User: The target is a cupin from Rhodospirillales.

Target sequence: MRRFIYSSIAVFAVVQGVAAAEQHGSMLMLPNGDSVKWQPGPADLPKGSQIAVLAGDPGQPGPFVLRVKFPPNTLVAPHRHATAENLTVLTGQFYHAMGEKVDKSSGEQMKPGGFVYLPGQMPHYVWTTDTESVVQVTGTGPFGLIYVNPSDNPGKTN

Starting nanobody, numbered sequentially along the chain: QVQLQESGGGLVQAGGSLRLSCTASGRTFSNYSMGWFRQAPGKEREFVATVSAFTGNTDYADSVKGRFTISRDNAKNTVYLQMNSLKPEDTAVYYCAAIGGFRRYTEEAYDYWGQGTQVTVSS

Predicted starting complex, target first:
Amino acid sequence: MRRFIYSSIAVFAVVQGVAAAEQHGSMLMLPNGDSVKWQPGPADLPKGSQIAVLAGDPGQPGPFVLRVKFPPNTLVAPHRHATAENLTVLTGQFYHAMGEKVDKSSGEQMKPGGFVYLPGQMPHYVWTTDTESVVQVTGTGPFGLIYVNPSDNPGKTN
Amino acid sequence: QVQLQESGGGLVQAGGSLRLSCTASGRTFSNYSMGWFRQAPGKEREFVATVSAFTGNTDYADSVKGRFTISRDNAKNTVYLQMNSLKPEDTAVYYCAAIGGFRRYTEEAYDYWGQGTQVTVSS
């Protein structure tokens, strides 16, 4: 009859902050697009838009990777970016047109795998029809939307 | 209409602390990036701190790094600036600002501005 008391110090190295992945520059792996963590999009995008910043910080100098999910029947009014945009359609049907005035008859339909390189400062507009669409945007910041007509900015009152 | 309102300014001795608050009314700012700027008498308004709505990343002017902390509470529609180890050079009117896009350092990028709150640091 011998009792052995094992003091098991279970050092559970569960770092409470690891789930947040708040450090930019950490490795991120998405084996498929279903594991993207979506959040509400910027107020400068139409209501119901969602984003995921996968790498970098788009508003700052340096490389970034951004995904945007657009609801169906959504228009991003004519706008430009300060820096170049590499846009790839991942899912759904997506439309792109150049210019400062909406004319949907002049646009190009972009399907999954569709791509546009857009130099900075070029006015354009984009829209969806019956389905939501997911696009990936890459570039070198600072990146953001500058609406041709400021009153078209959903994030402003006029 | 969107309105930002700062509070928590006042007079404090050097080495002291203050916490500024900025509360939005008229809409929620959970998808706005937020910044703090300040303007000392006779100077241009300058960047102090920013927090991204989308990454949670923060950044600070070199003059305040390690002393100031920006944070946000989306449930309260409020952004904070915790100011520690205050110096006479921190005396200024502090402004809260919001942008409906990604965070920026320049005041020209921000669309919404508060009225400002005075911070005075006595030696």

Model: Every structure and binding change here is a computational prediction, not a measurement.

User: What does changing the binder's asparagine 31 to aspartate do?

Model: Predicted binding is about the same, so the parent sequence stays. This CDR1 residue loses its hydrogen bond to the target's Gly41 and its packing on Pro42, but keeps its backbone bond to Ala43. A new bond from binder Tyr112 to target Thr157 may compensate.

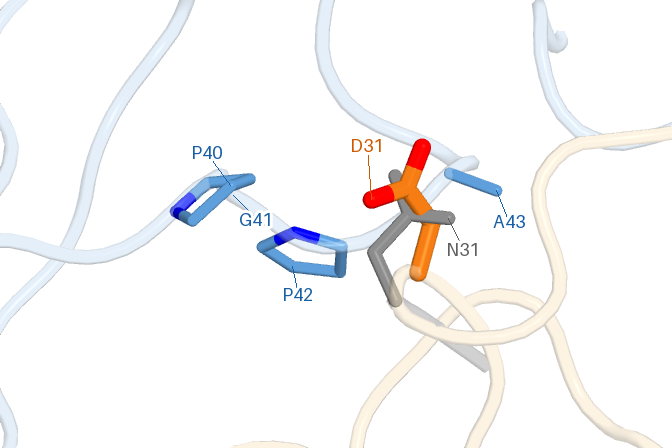
Asparagine 31 to aspartate near target Gly41 and Ala43, with the old side chain gray, the new orange and the target blue. The close-ups each come from a single predicted structure, whose polar contacts are dashed; only those that persist from model to model count as bonds in the text.

User: And phenylalanine 102 to isoleucine?

Model: It comes out far behind in the prediction. The CDR3 ring rests against the target's Ile51, Pro58, Leu66 and Phe143, while isoleucine yields no reliable binding arrangement. Hydrophobicity alone seems insufficient here.

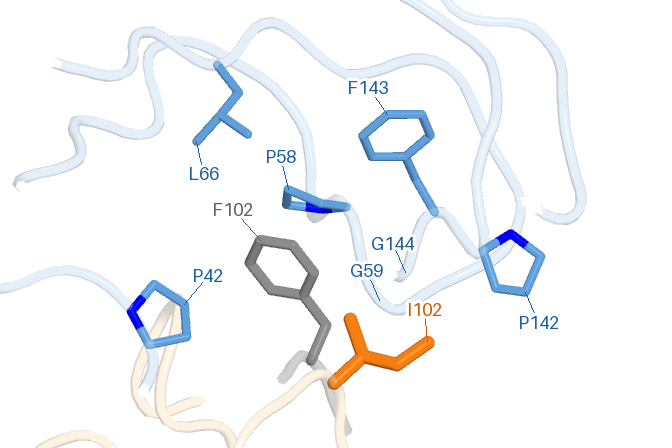
Phenylalanine 102 to isoleucine near target Pro58, Leu66 and Phe143.

User: What about arginine 103 to aspartate?

Model: This is computed to be highly favorable and becomes the parent sequence. Arginine's salt bridge to target Asp57 and its contacts with Gln60 give way to aspartate lying against Pro142. The binder shifts, its Arg27 reaching target Asn158 and its Thr55 hydrogen bonding to Asp57. The gain may come from this repositioning more than from aspartate's own contact.

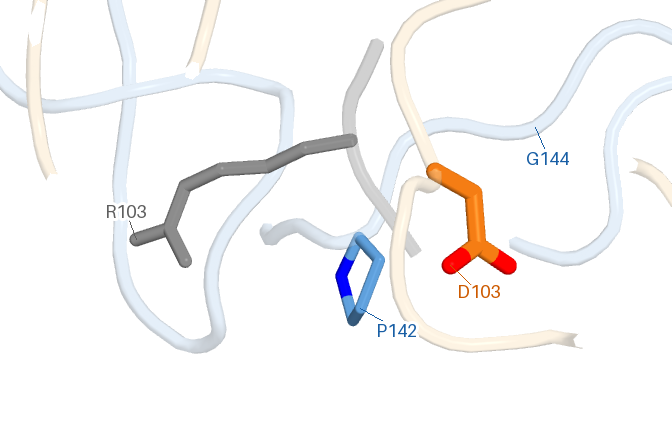
Arginine 103 to aspartate near target Pro142, with the old binder overlaid on the new pose.

User: How does threonine 55 to arginine fare?

Model: Predicted binding is much weaker. In CDR2, arginine still touches target Val53 but loses threonine's packing and hydrogen bond with Asp57. The binder's Phe54 and Phe102 each lose a contact too, suggesting that the long side chain fits poorly despite the nearby negative charge.

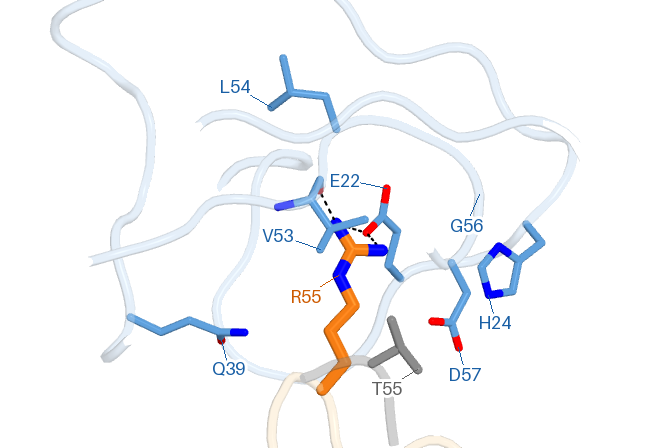
Threonine 55 to arginine near target Val53 and Asp57.

User: Suppose serine 33 to asparagine comes with tyrosine 105 to leucine?

Model: The pair comes out ahead in the prediction, and both join the parent sequence. Position 33 has no consistent target contact either way. At 105, tyrosine's hydrogen bond to target Gln60 is exchanged for nonpolar contact with Pro61, while binder Asp59 now bonds to Gln60. Neither substitution can be credited alone.

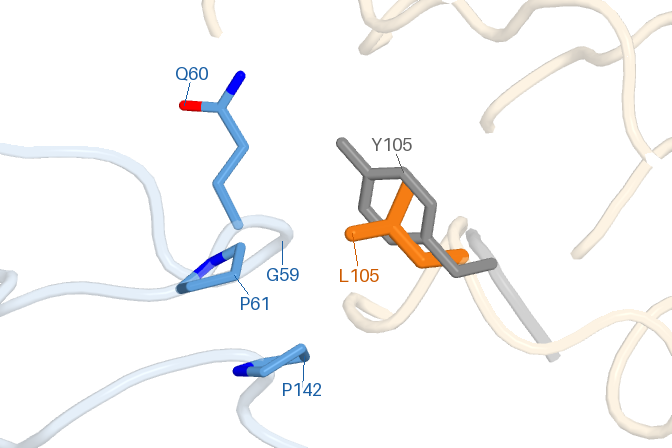
Tyrosine 105 to leucine near target Gln60 and Pro61.

User: What happens with glycine 100 to tyrosine?

Model: The variant is expected to be a much weaker binder. The backbone bonds to target Ala43 and Asp44 survive, and the ring adds contacts including Asn153 and Lys156. However, the binder moves and its Gly101 loses a bond to Asp44, so the bulk probably displaces CDR3.

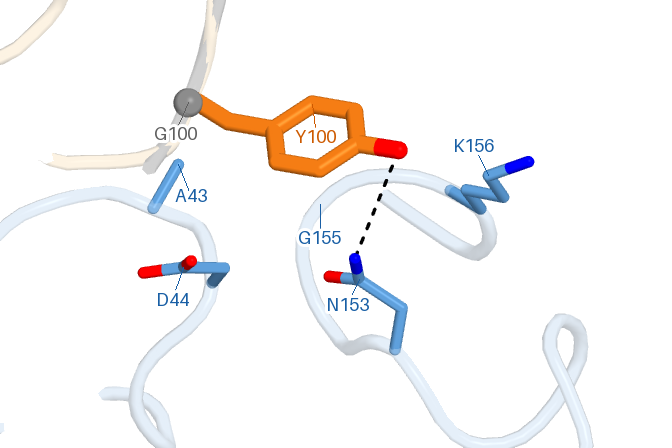
Glycine 100 to tyrosine near target Ala43, Asp44 and Lys156.

User: And the binder's asparagine 57 to proline?

Model: It is computed to be strongly unfavorable. Asparagine hydrogen bonds to the target's Asp57, which proline only grazes. Binder Thr55 and Asp59 also lose their bonds, to Asp57 and Gln60. Proline cannot donate a hydrogen bond and may distort CDR2.

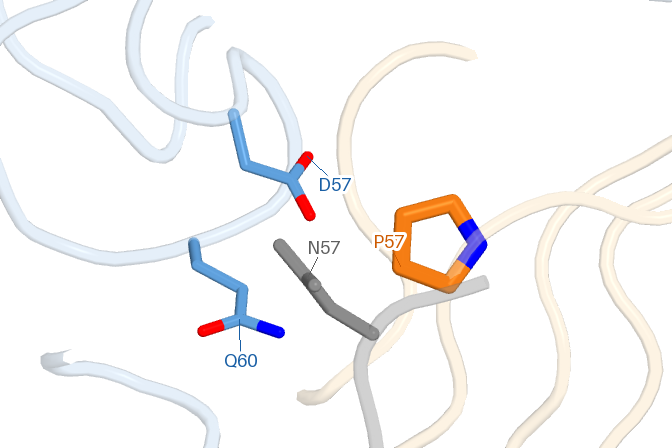
Asparagine 57 to proline near target Asp57 and Gln60.

User: What about phenylalanine 54 to isoleucine with glycine 100 to valine?

Model: Together they fall far behind in the prediction, with no dependable pose. In the parent sequence, Phe54 covers the target's Gln39, Gly41, Pro42 and Ile51, and Gly100 pairs with its backbone. Losing the ring or crowding that pairing could each be responsible.

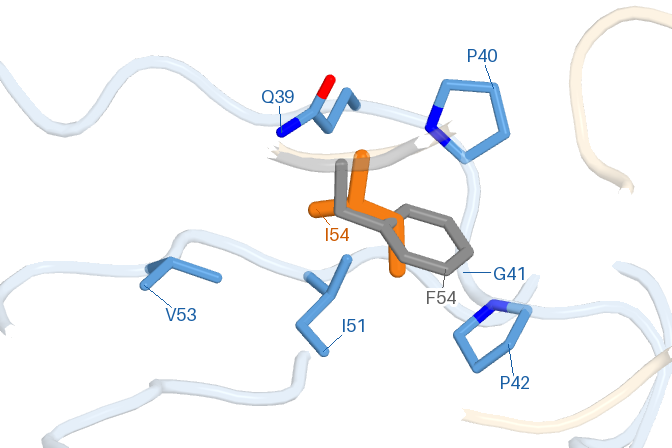
Phenylalanine 54 to isoleucine near target Gln39, Pro42 and Ile51.

User: Does tyrosine 32 to phenylalanine matter?

Model: Predicted binding hardly changes, and tyrosine stays. Either ring sits against target Ala43, so the hydroxyl appears dispensable in this parent sequence.

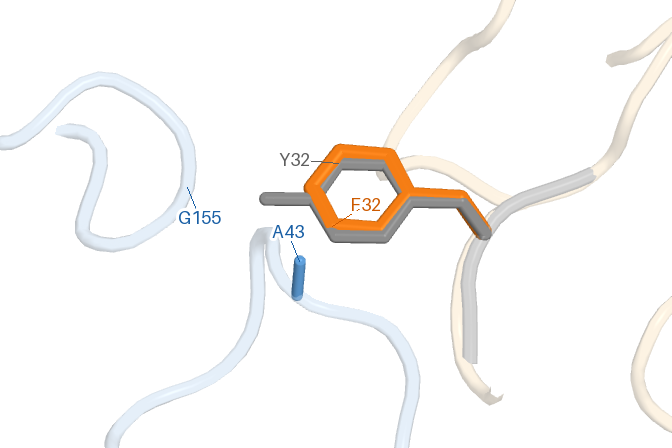
Tyrosine 32 to phenylalanine near target Ala43 and Gly155.

User: And threonine 58 to histidine?

Model: It comes out level in the prediction and is not kept. Both side chains only brush target Gln60 from the edge of CDR2, with little to gain or lose.

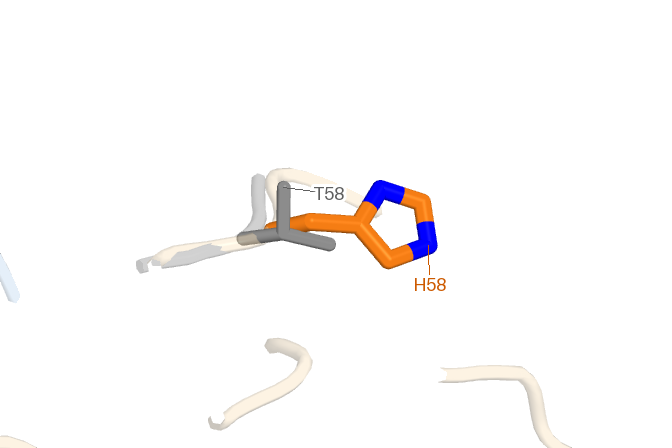
Threonine 58 to histidine, with no target residue close enough to draw.

User: How about phenylalanine 102 to serine?

Model: Predicted binding is far weaker, and no convincing complex forms. Small, polar serine presumably cannot replace the ring against the target's Pro42, Ile51, Pro58, Leu66 and Phe143. Like isoleucine, it points to a need for a large, flat side chain.

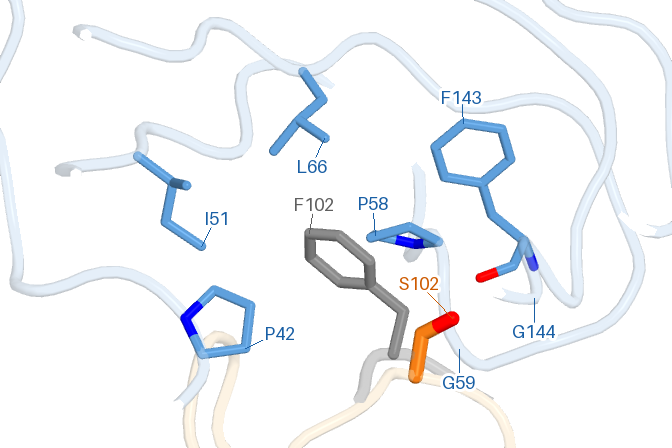
Phenylalanine 102 to serine, overlaid on the parent's pose near target Leu66 and Phe143.

User: What of threonine 58 to aspartate with glycine 101 to lysine?

Model: The combination is computed to be very unfavorable, leaving the pose uncertain. Binder Thr58 scarcely meets the target, whereas Gly101 bonds through its backbone to target Asp44. Crowding by lysine is plausible, but the pair does not isolate it.

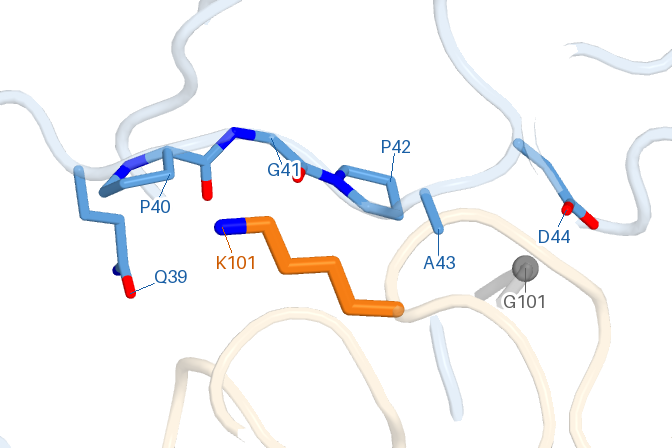
Glycine 101 to lysine, overlaid on the parent's pose near target Ala43 and Asp44.

User: And tyrosine 32 to arginine?

Model: This variant is expected to be a stronger binder and becomes the parent sequence. Arginine keeps the contact with target Ala43 and adds hydrogen bonds to the backbone of Gly155 and Asn158, although binder Tyr112 loses its bond to Gly155. Arginine's reach and multiple donors likely suit these backbone carbonyls better than either ring.

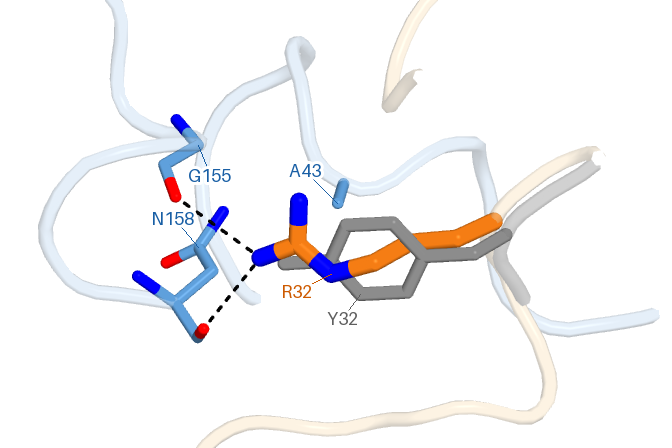
Tyrosine 32 to arginine near target Ala43, Gly155 and Asn158.

User: What does phenylalanine 54 to aspartate do?

Model: It lands far behind in the prediction, without a trustworthy pose. A short, charged side chain is probably a poor replacement for a ring lying over the target's nonpolar Pro42 and Ile51.

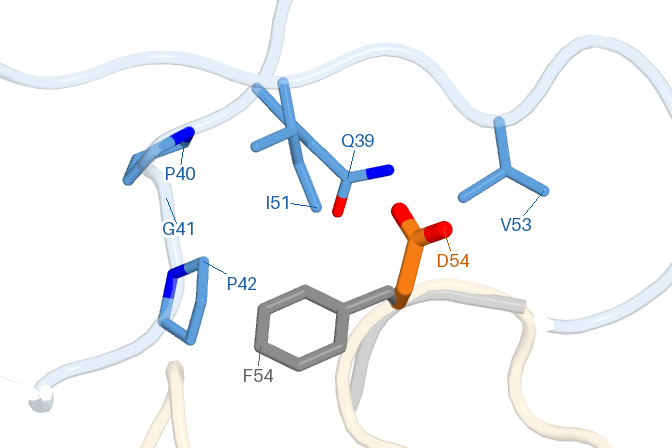
Phenylalanine 54 to aspartate, overlaid on the parent's pose near target Pro42 and Ile51.

User: How about asparagine 31 to methionine?

Model: Predicted binding is weaker. Methionine adds contact with target Pro40 but drops the hydrogen bond to Gly41. The binder shifts, drawing its Arg27 off target Thr157 and Asn158, and its Asp103 off Pro142. Since aspartate loses the same bond harmlessly, the shift is the likelier cause.

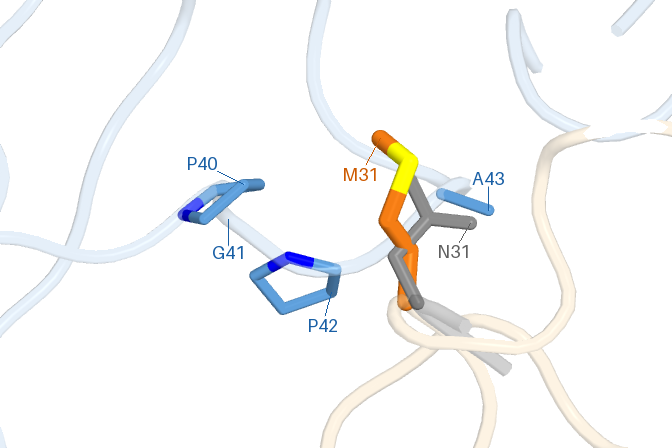
Asparagine 31 to methionine near target Pro40, Gly41 and Pro42.

User: And threonine 58 to glutamine?

Model: The substitution is computed to be roughly neutral, so threonine stays. Like threonine and histidine, glutamine makes only glancing contact with target Gln60.

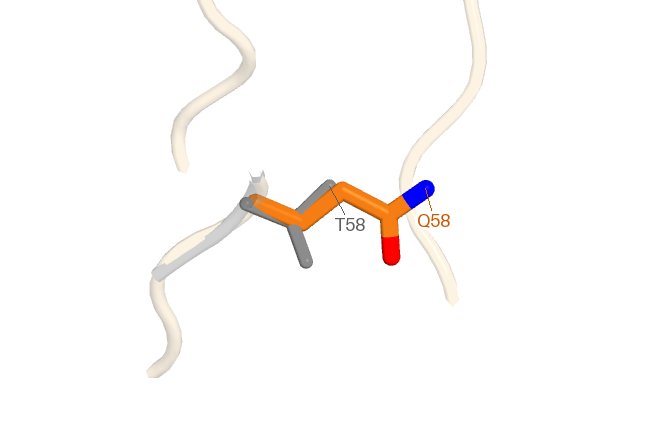
Threonine 58 to glutamine, with no target residue close enough to draw.

User: What about threonine 58 to tyrosine?

Model: This one comes out behind in the prediction. The ring reaches target Glu22, but binder Arg27 loses contact with Thr157, and Arg32 its bond to Asn158. The larger side chain may disturb how CDR1 sits, though the contacts do not show how.

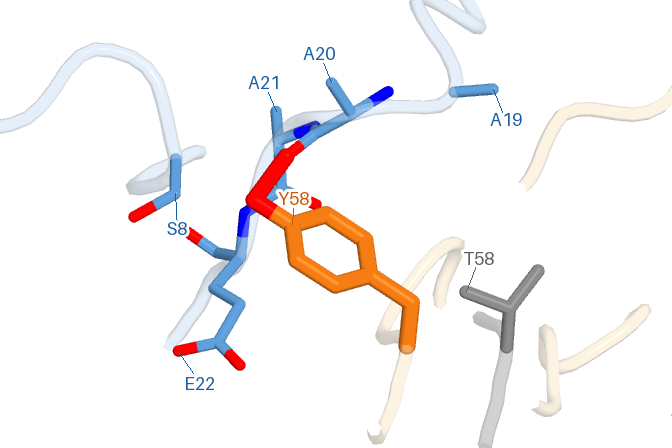
Threonine 58 to tyrosine near target Ala21 and Glu22.

User: Which design is best overall, and what does this target want?

Model: The best carries tyrosine 32 to arginine, serine 33 to asparagine, arginine 103 to aspartate and tyrosine 105 to leucine. Its predicted binding is much stronger than the starting nanobody's, with a confidently modelled interface.

Its sequence is: QVQLQESGGGLVQAGGSLRLSCTASGRTFSNRNMGWFRQAPGKEREFVATVSAFTGNTDYADSVKGRFTISRDNAKNTVYLQMNSLKPEDTAVYYCAAIGGFDRLTEEAYDYWGQGTQVTVSS

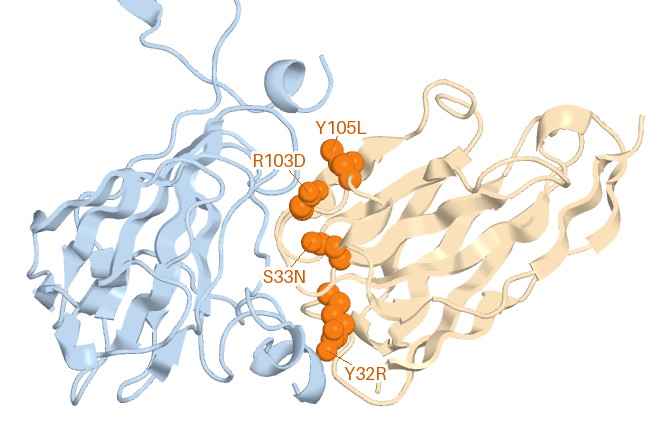
The whole complex, with the target pale blue, the binder pale orange and the substituted side chains as orange spheres.

The predictions favor two aromatic anchors on the binder: Phe54 over target Pro42 and Ile51, and Phe102 against Pro58, Leu66 and Phe143. Between them, glycines at 100 and 101 appear to let CDR3 bond closely to target Ala43 and Asp44.

Around this core, they favor compact hydrogen bonding residues at binder positions 55 and 57, facing target Asp57, and asparagine or aspartate at 31. Arginine suits position 32, reaching the target's backbone at Gly155 and Asn158. Aspartate is much preferred to arginine at 103, and leucine at 105 is supported only alongside Asn33.

They disfavor replacing either anchor with a smaller side chain, proline at 57, and added bulk at 31, 55 or 100. Position 58 tolerates histidine or glutamine but fares worse with tyrosine. Extra contacts seem of little value when they unsettle the rest of the interface.